Side-chain substitutions in a minibinder against the CurD ABM domain

The site on the ABM domain of the polyketide synthase CurD from Streptomyces cyaneus mixes aliphatic side chains with charged and polar groups across helix and strand. A binder must cover the nonpolar surface without depriving the polar groups of partners.

Target sequence: SRMRVTLLVDPSRRRQQEFLDAYEQMRDRVASVPDLGDQLCQSLENPSQWLITSEWAAPPYLAWVNSEDHLETVKPLQSCVRDLRSMRYGIV

Starting design, a 75-residue helical minibinder: MSKSEIKKELLKILEEAKDKGDKDFLDRGYRLVKKYGKVGNEAIKELLEELKKSKDKDDKELYEILKKVYWVANA

All structures and binding effects here are computed, not measured, and may be mistaken. Each variant carries substitutions in the current lead, initially the starting design.

Variant 1 combines Y30M and W71T. Binder Tyr30, on helix 2, hydrogen-bonds to target His70 and rests on Leu71; binder Trp71, on helix 4, covers target Leu84, Arg85 and Ser86. In short, predicted binding is far worse. No reliable complex emerges, perhaps because two large aromatic surfaces disappear together.

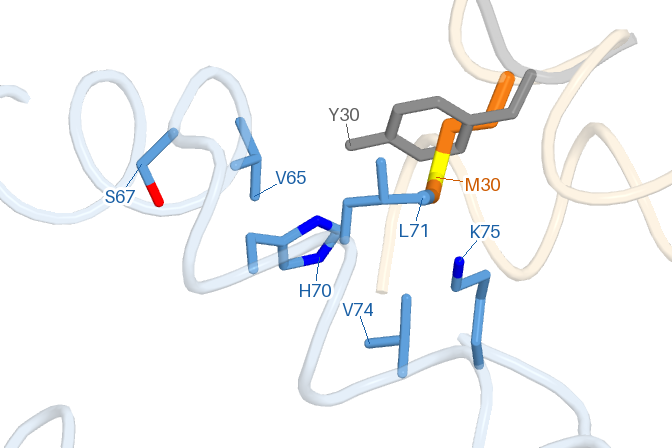
Y30M (old side chain gray, new orange) with target Val65, Ser67, His70, Leu71, Val74 and Lys75 (blue). Here and below, any dashes link polar atoms that lie close in one sampled model; the text goes by what most predictions agree on, which may be fewer bonds.

Variant 2 carries D27A and A73V. Binder Asp27 (helix 2) touches target Leu71 near the like-charged Glu72, while binder Ala73 (helix 4) grazes target His70. With both substitutions present, the modelled hold stays about the same. Both new side chains make only marginal contact. Binder Arg31 gains a salt bridge to target Glu68, possibly offset by strand contacts that binder Trp71 loses. Neither substitution is kept.

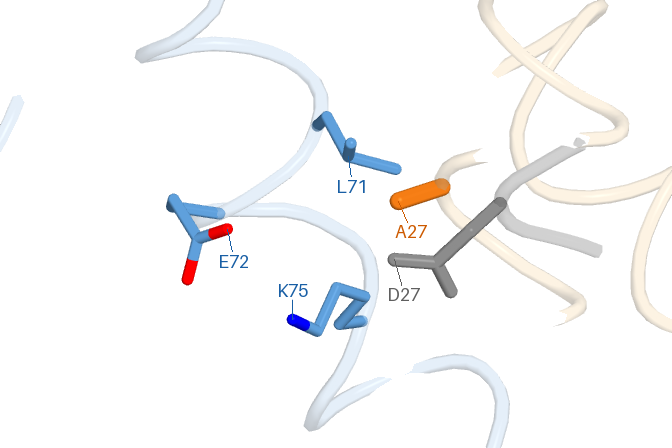
D27A with target Leu71, Glu72 and Lys75.

Variant 3 pairs Y30F, at the partner of target His70, with N74W. Binder Asn74 (helix 4) hydrogen-bonds through its backbone to target Ser86 and Arg88. This variant is predicted to perform worse than the current lead. Trp74 reaches target Tyr61 and Val65, but Phe30 lacks the hydroxyl for His70, and binder Lys34 releases the target Val65 backbone. The lost hydrogen bonds may outweigh the added packing.

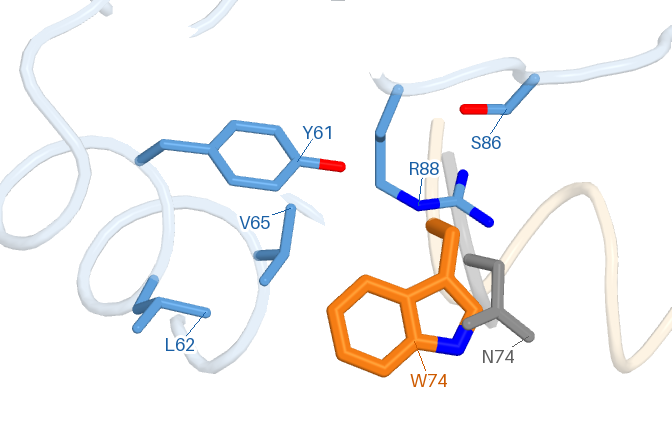
N74W with target Tyr61, Leu62, Val65, Ser86 and Arg88.

Variant 4 changes the same tyrosine by Y30W and adds K38E at a helix 3 position without steady target contact. The pair probably improves binding, according to the model, and this becomes the current lead. Trp30 spreads over target Ser67, Glu68 and Leu71, while binder Arg31 pairs with target Glu68 and binder Lys34 bonds to target Asn66. The broader ring is a plausible cause, although K38E may contribute.

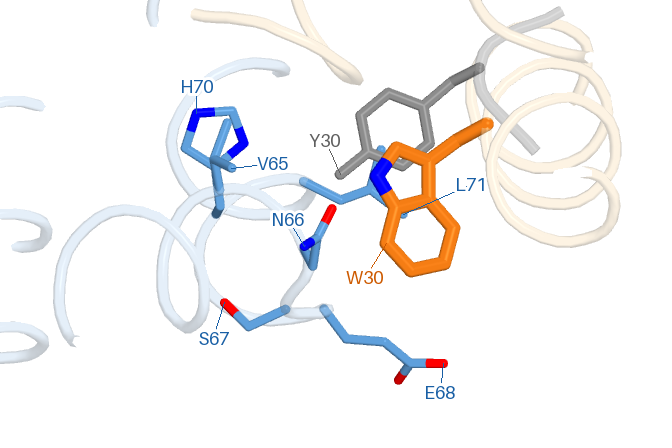
Y30W with target Val65, Asn66, Ser67, Glu68, His70 and Leu71.

Variant 5 replaces that ring by W30V and adds W71Y, where tryptophan covers target Leu84 to Ser86 and bonds to the Leu84 backbone. In the prediction, the pair appears to compromise binding. Tyr71 keeps the strand packing, but Val30 reaches only target Leu71, suggesting that valine is too small for this patch.

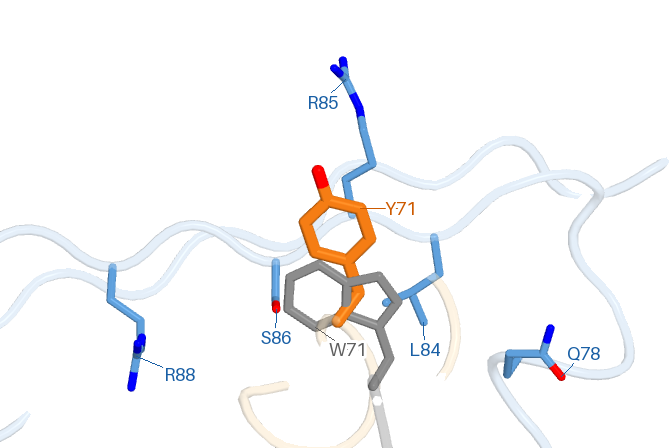
W71Y with target Gln78, Leu84, Arg85, Ser86 and Arg88.

Variant 6 carries E16D, on helix 1 without steady target contact, and W71I, at the strand-facing tryptophan. The binder is expected to attach about as firmly as before, and the lead is unchanged. Ile71 settles against target Leu77, Gln78, Val81 and Leu84, where largely aliphatic packing may compensate for the lost indole hydrogen bond.

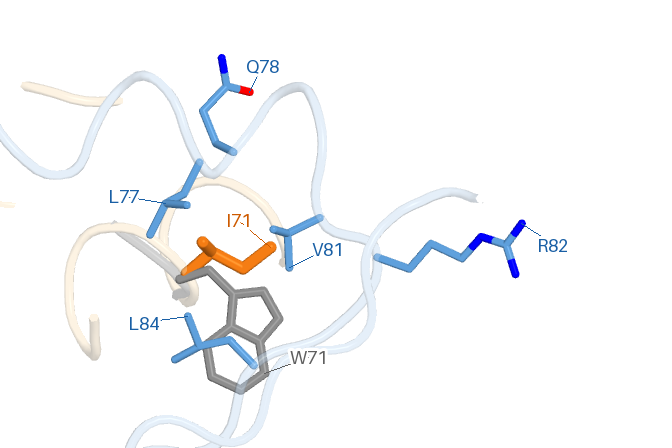
W71I, old binder overlaid on the new pose, with target Leu77, Gln78, Val81 and Leu84.

Variant 7 combines D27Q and K34Y on helix 2. Asp27 now forms a salt bridge with target Lys75, and Lys34 bonds to target Asn66. The computed verdict is far worse. With no dependable pose, the cause is uncertain, though removing both polar links may matter.

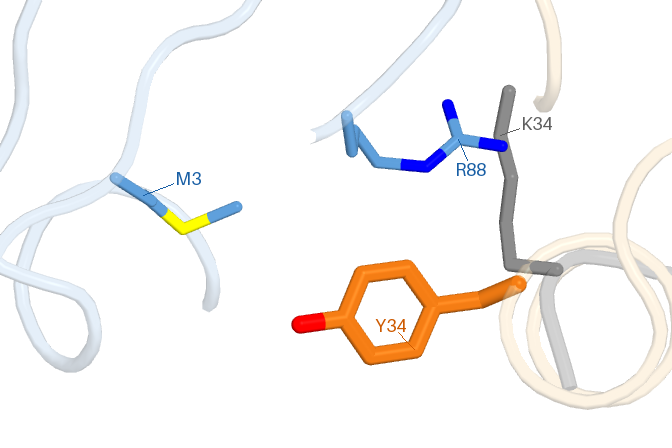
K34Y, old binder overlaid on the new pose, with target Met3 and Arg88.

Variant 8 introduces W30F and N74W. Trp30 covers target Ser67, Glu68 and Leu71, and the Asn74 backbone bonds to target Arg88. With these substitutions, the predicted hold loosens slightly. The binder shifts, placing Phe30 on target Leu71, Val74 and Lys75, and Trp74 on target Tyr61, Leu62, Val65 and Arg88. This packing may not quite repay the loss of the salt bridge to target Glu68.

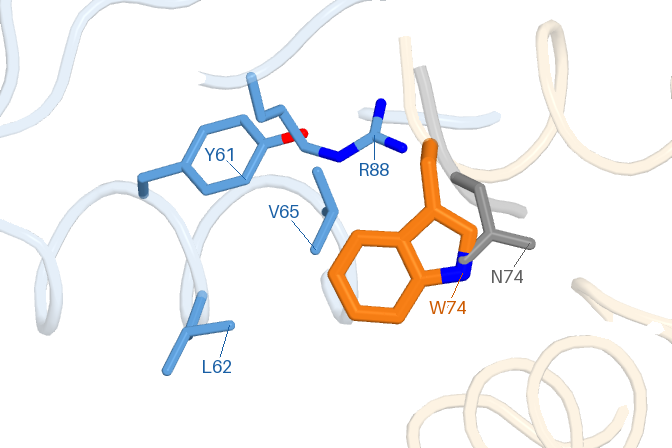
N74W with target Tyr61, Leu62, Val65 and Arg88.

Variant 9 carries E15R, D27A and W71I. Glu15 (helix 1) has no steady partner, Asp27 lies near target Glu72 and Lys75, and Trp71 covers target Leu84 to Ser86. In the model it outperforms the current lead, and all three substitutions are kept. The pose shifts: Ile71 meets target Leu77 and Gln78, binder Trp30 bonds to target His70, and binder Tyr70 bonds to the target Leu84 backbone. Ala27 only brushes target Leu71, and Arg15 finds no steady partner. Relief of charge repulsion may complement the new packing, but D27A and W71I each appeared in neutral variants, so no single substitution earns the credit.

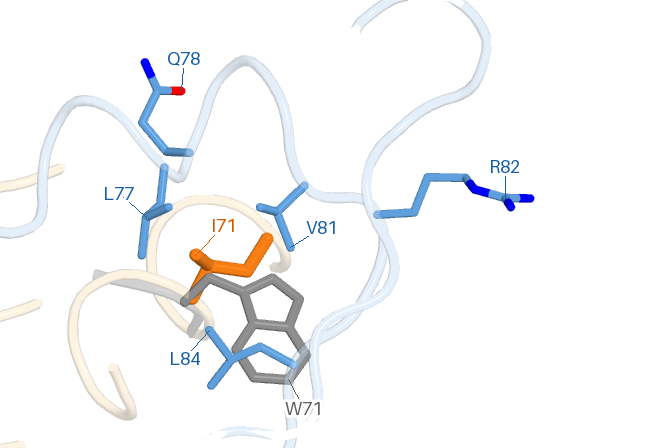
W71I, old binder overlaid on the new pose, with target Leu77, Gln78, Val81 and Leu84.

Variant 10 makes Y70T and N74H on helix 4, where Tyr70 bonds to the target Leu84 backbone and the Asn74 backbone bonds to target Ser86. The pair probably impairs binding severely, as modelled. No trustworthy pose results, possibly because the helix loses its attachment to the target strand.

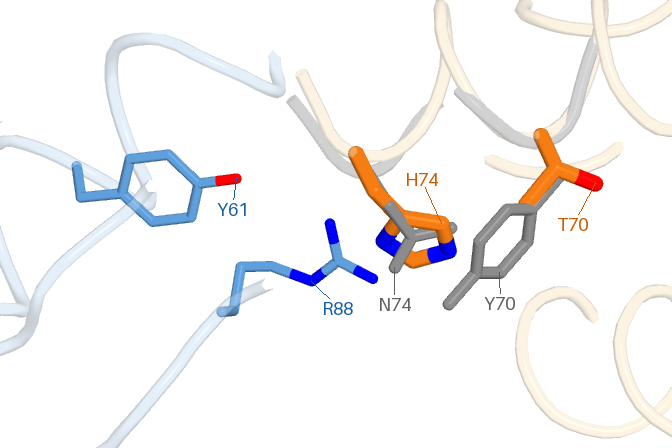
N74H and Y70T, old binder overlaid on the new pose, with target Tyr61 and Arg88.

Variant 11 combines W30T and Y70G. Trp30 spans target Asn66 to Glu68, His70 and Leu71, while Tyr70 bonds to target Leu84. Predicted binding appears greatly compromised. The binder cannot be placed reliably, consistent with losing an aromatic contact from each interface helix; glycine may also destabilize helix 4.

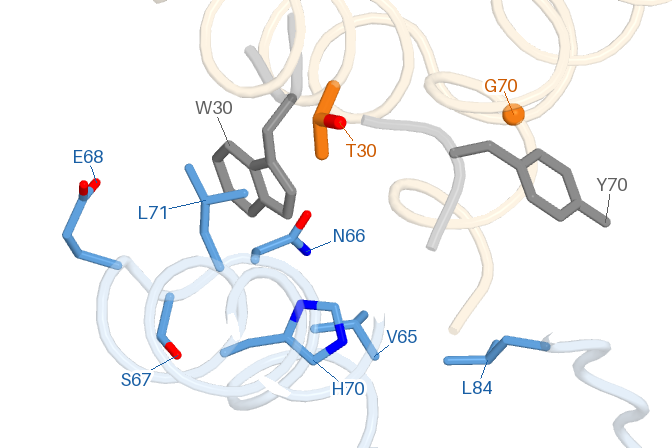
W30T and Y70G with target Val65 to Glu68, His70, Leu71 and Leu84.

Variant 12 carries K34Y and I71L. Lys34 now bonds to the target Val65 backbone, and Ile71 touches target Leu77 and Gln78. The binder is expected to attach far less firmly. No clear pose is available to explain this, although tyrosine may be a poor substitute for lysine's flexible hydrogen-bond donor.

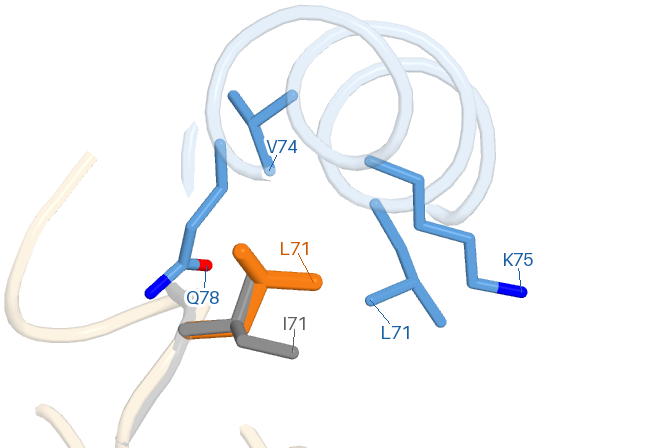
I71L, old binder overlaid on the new pose, with target Leu71, Val74, Lys75 and Gln78.

Variant 13 joins K34Y, at the same backbone contact, with K68F and V72L on helix 4. Lys68 leans on target Gln78, and Val72 on target Leu71, Val74 and Gln78. The predicted result is far worse. In a shifted pose, Phe68 and Leu72 both contact target Leu71 and Val74, while Tyr34 bonds to target Arg88 and binder Trp30 leaves target Asn66 and Ser67. The added bulk may displace helix 2.

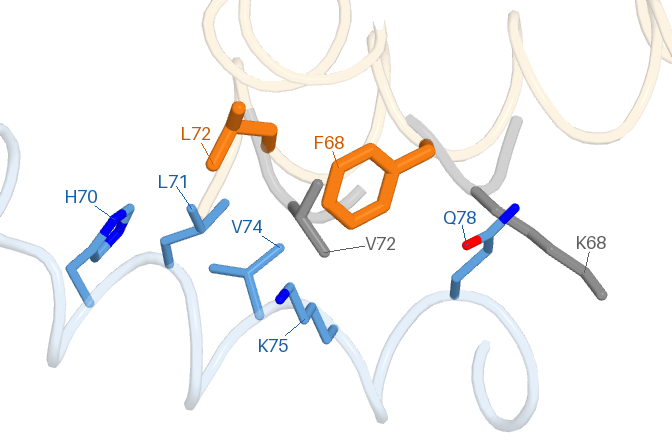
V72L and K68F with target His70, Leu71, Val74, Lys75 and Gln78.

Variant 14 makes W30Y and I71W, changing the residues that face target Asn66 to Leu71 and target Leu77 and Gln78, respectively. It is computed to perform worse than the current lead. Tyr30 bonds to target His70 and the Val65 backbone, while Trp71 lies on target Arg82, Asp83 and Leu84. Binder Tyr70 loses its bond to that strand, suggesting crowding by the neighboring indole.

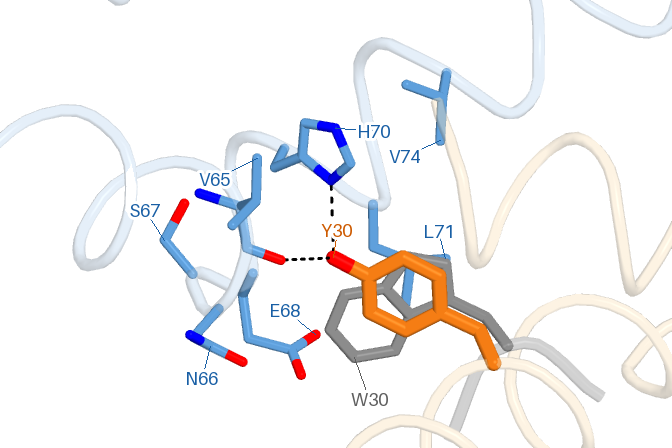
W30Y with target Val65 to Glu68, His70, Leu71 and Val74.

Variant 15 pairs W30Y, at the ring beside target His70 and Leu71, with K68Q, at the lysine resting on target Gln78. The pair probably improves binding slightly, by prediction, and this becomes the current lead. Tyr30 bonds to target His70 and packs against it and Leu71, while Gln68 adds a hydrogen bond to target Gln78. That amide pairing may supply the gain, though it is not tested alone.

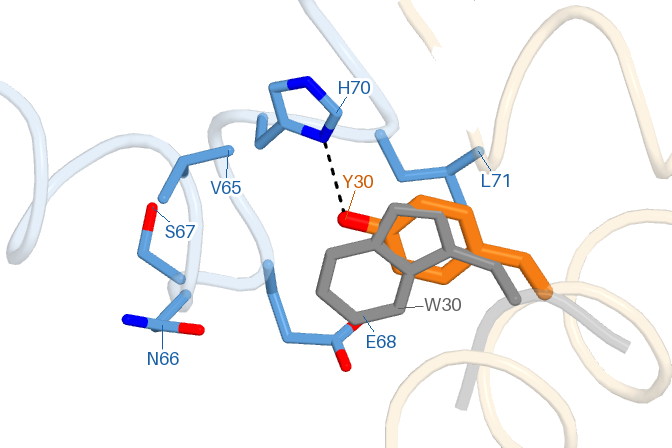
W30Y with target Val65 to Glu68, His70 and Leu71.

Variant 16 carries K67W and Q68G on helix 4. Lys67 scarcely reaches target Arg82, and Gln68 bonds to target Gln78. In the model, the pair appears to weaken binding. Trp67 lies against target Arg82 and Asp83, but Gly68 nearly loses contact with Gln78, and binder Ile71 leaves target Asp83 and Leu84. The missing amide and a more flexible helix may both contribute.

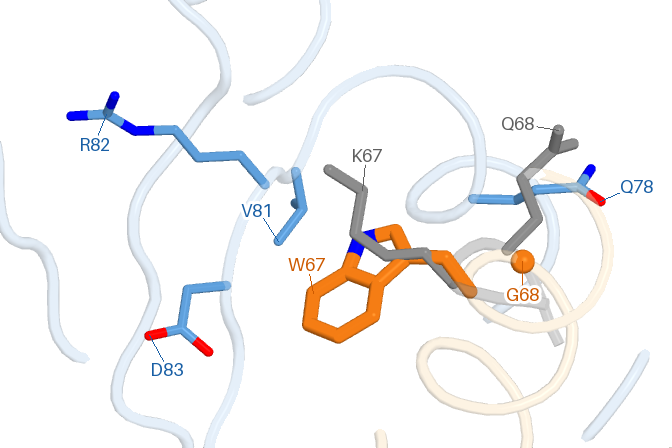
K67W and Q68G with target Gln78, Val81, Arg82 and Asp83.

Variant 17 combines K34A and V72L. Lys34 bonds to the target Val65 backbone, and Val72 sits among target Leu71, Val74 and Gln78. The binder is predicted to attach far less firmly. Ala34 makes no lasting contact, Leu72 trades target Leu71 for Lys75, and binder Tyr70 loses its hydrogen bond. Both helices may therefore be seated less well.

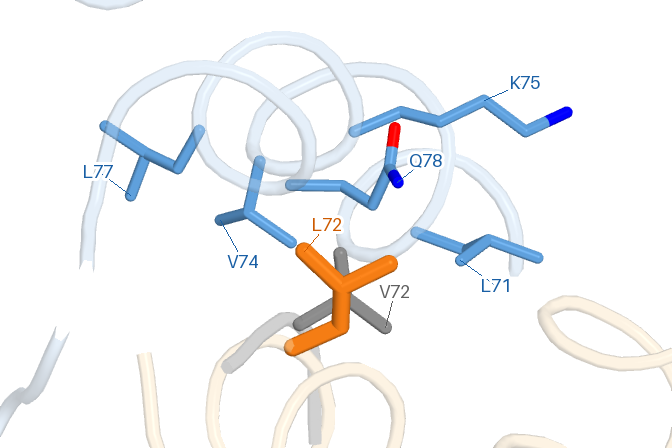
V72L with target Leu71, Val74, Lys75, Leu77 and Gln78.

The best design overall is variant 15, which differs from the start by E15R, D27A, K38E, K68Q and W71I, with position 30 back at tyrosine. It is predicted to bind far better than the starting design, and its interface is modelled with confidence.

Final sequence: MSKSEIKKELLKILREAKDKGDKDFLARGYRLVKKYGEVGNEAIKELLEELKKSKDKDDKELYEILKQVYIVANA

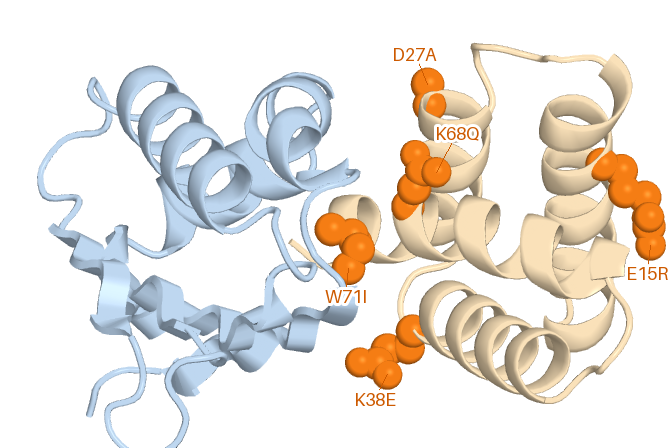
The final complex, with the target pale blue, the binder pale orange and side chains that differ from the start as orange spheres.

The predictions favor an interface carried by binder helices 2 and 4. On helix 2, they favor tyrosine or tryptophan at position 30, rings able to cover target Leu71 and hydrogen-bond to His70. Alongside it, Lys34 reaches the target Val65 backbone, Arg31 pairs with target Glu68, and Leu26 rests on target Lys75 and Gln78. On helix 4, they favor an amide at position 68 for target Gln78, Tyr70 and the Asn74 backbone for hydrogen bonds to the target strand, and compact branched side chains at 71 and 72 for target Val74, Leu77, Val81 and Leu84.

Designs fare worse in the predictions when they replace Lys34 or Tyr70, put phenylalanine or a nonaromatic residue at 30, enlarge 72 or 74, or introduce glycine into helix 4. Because substitutions always come in groups, these preferences are inferences. Together they favor preserving hydrogen bonds and close fit over adding bulk.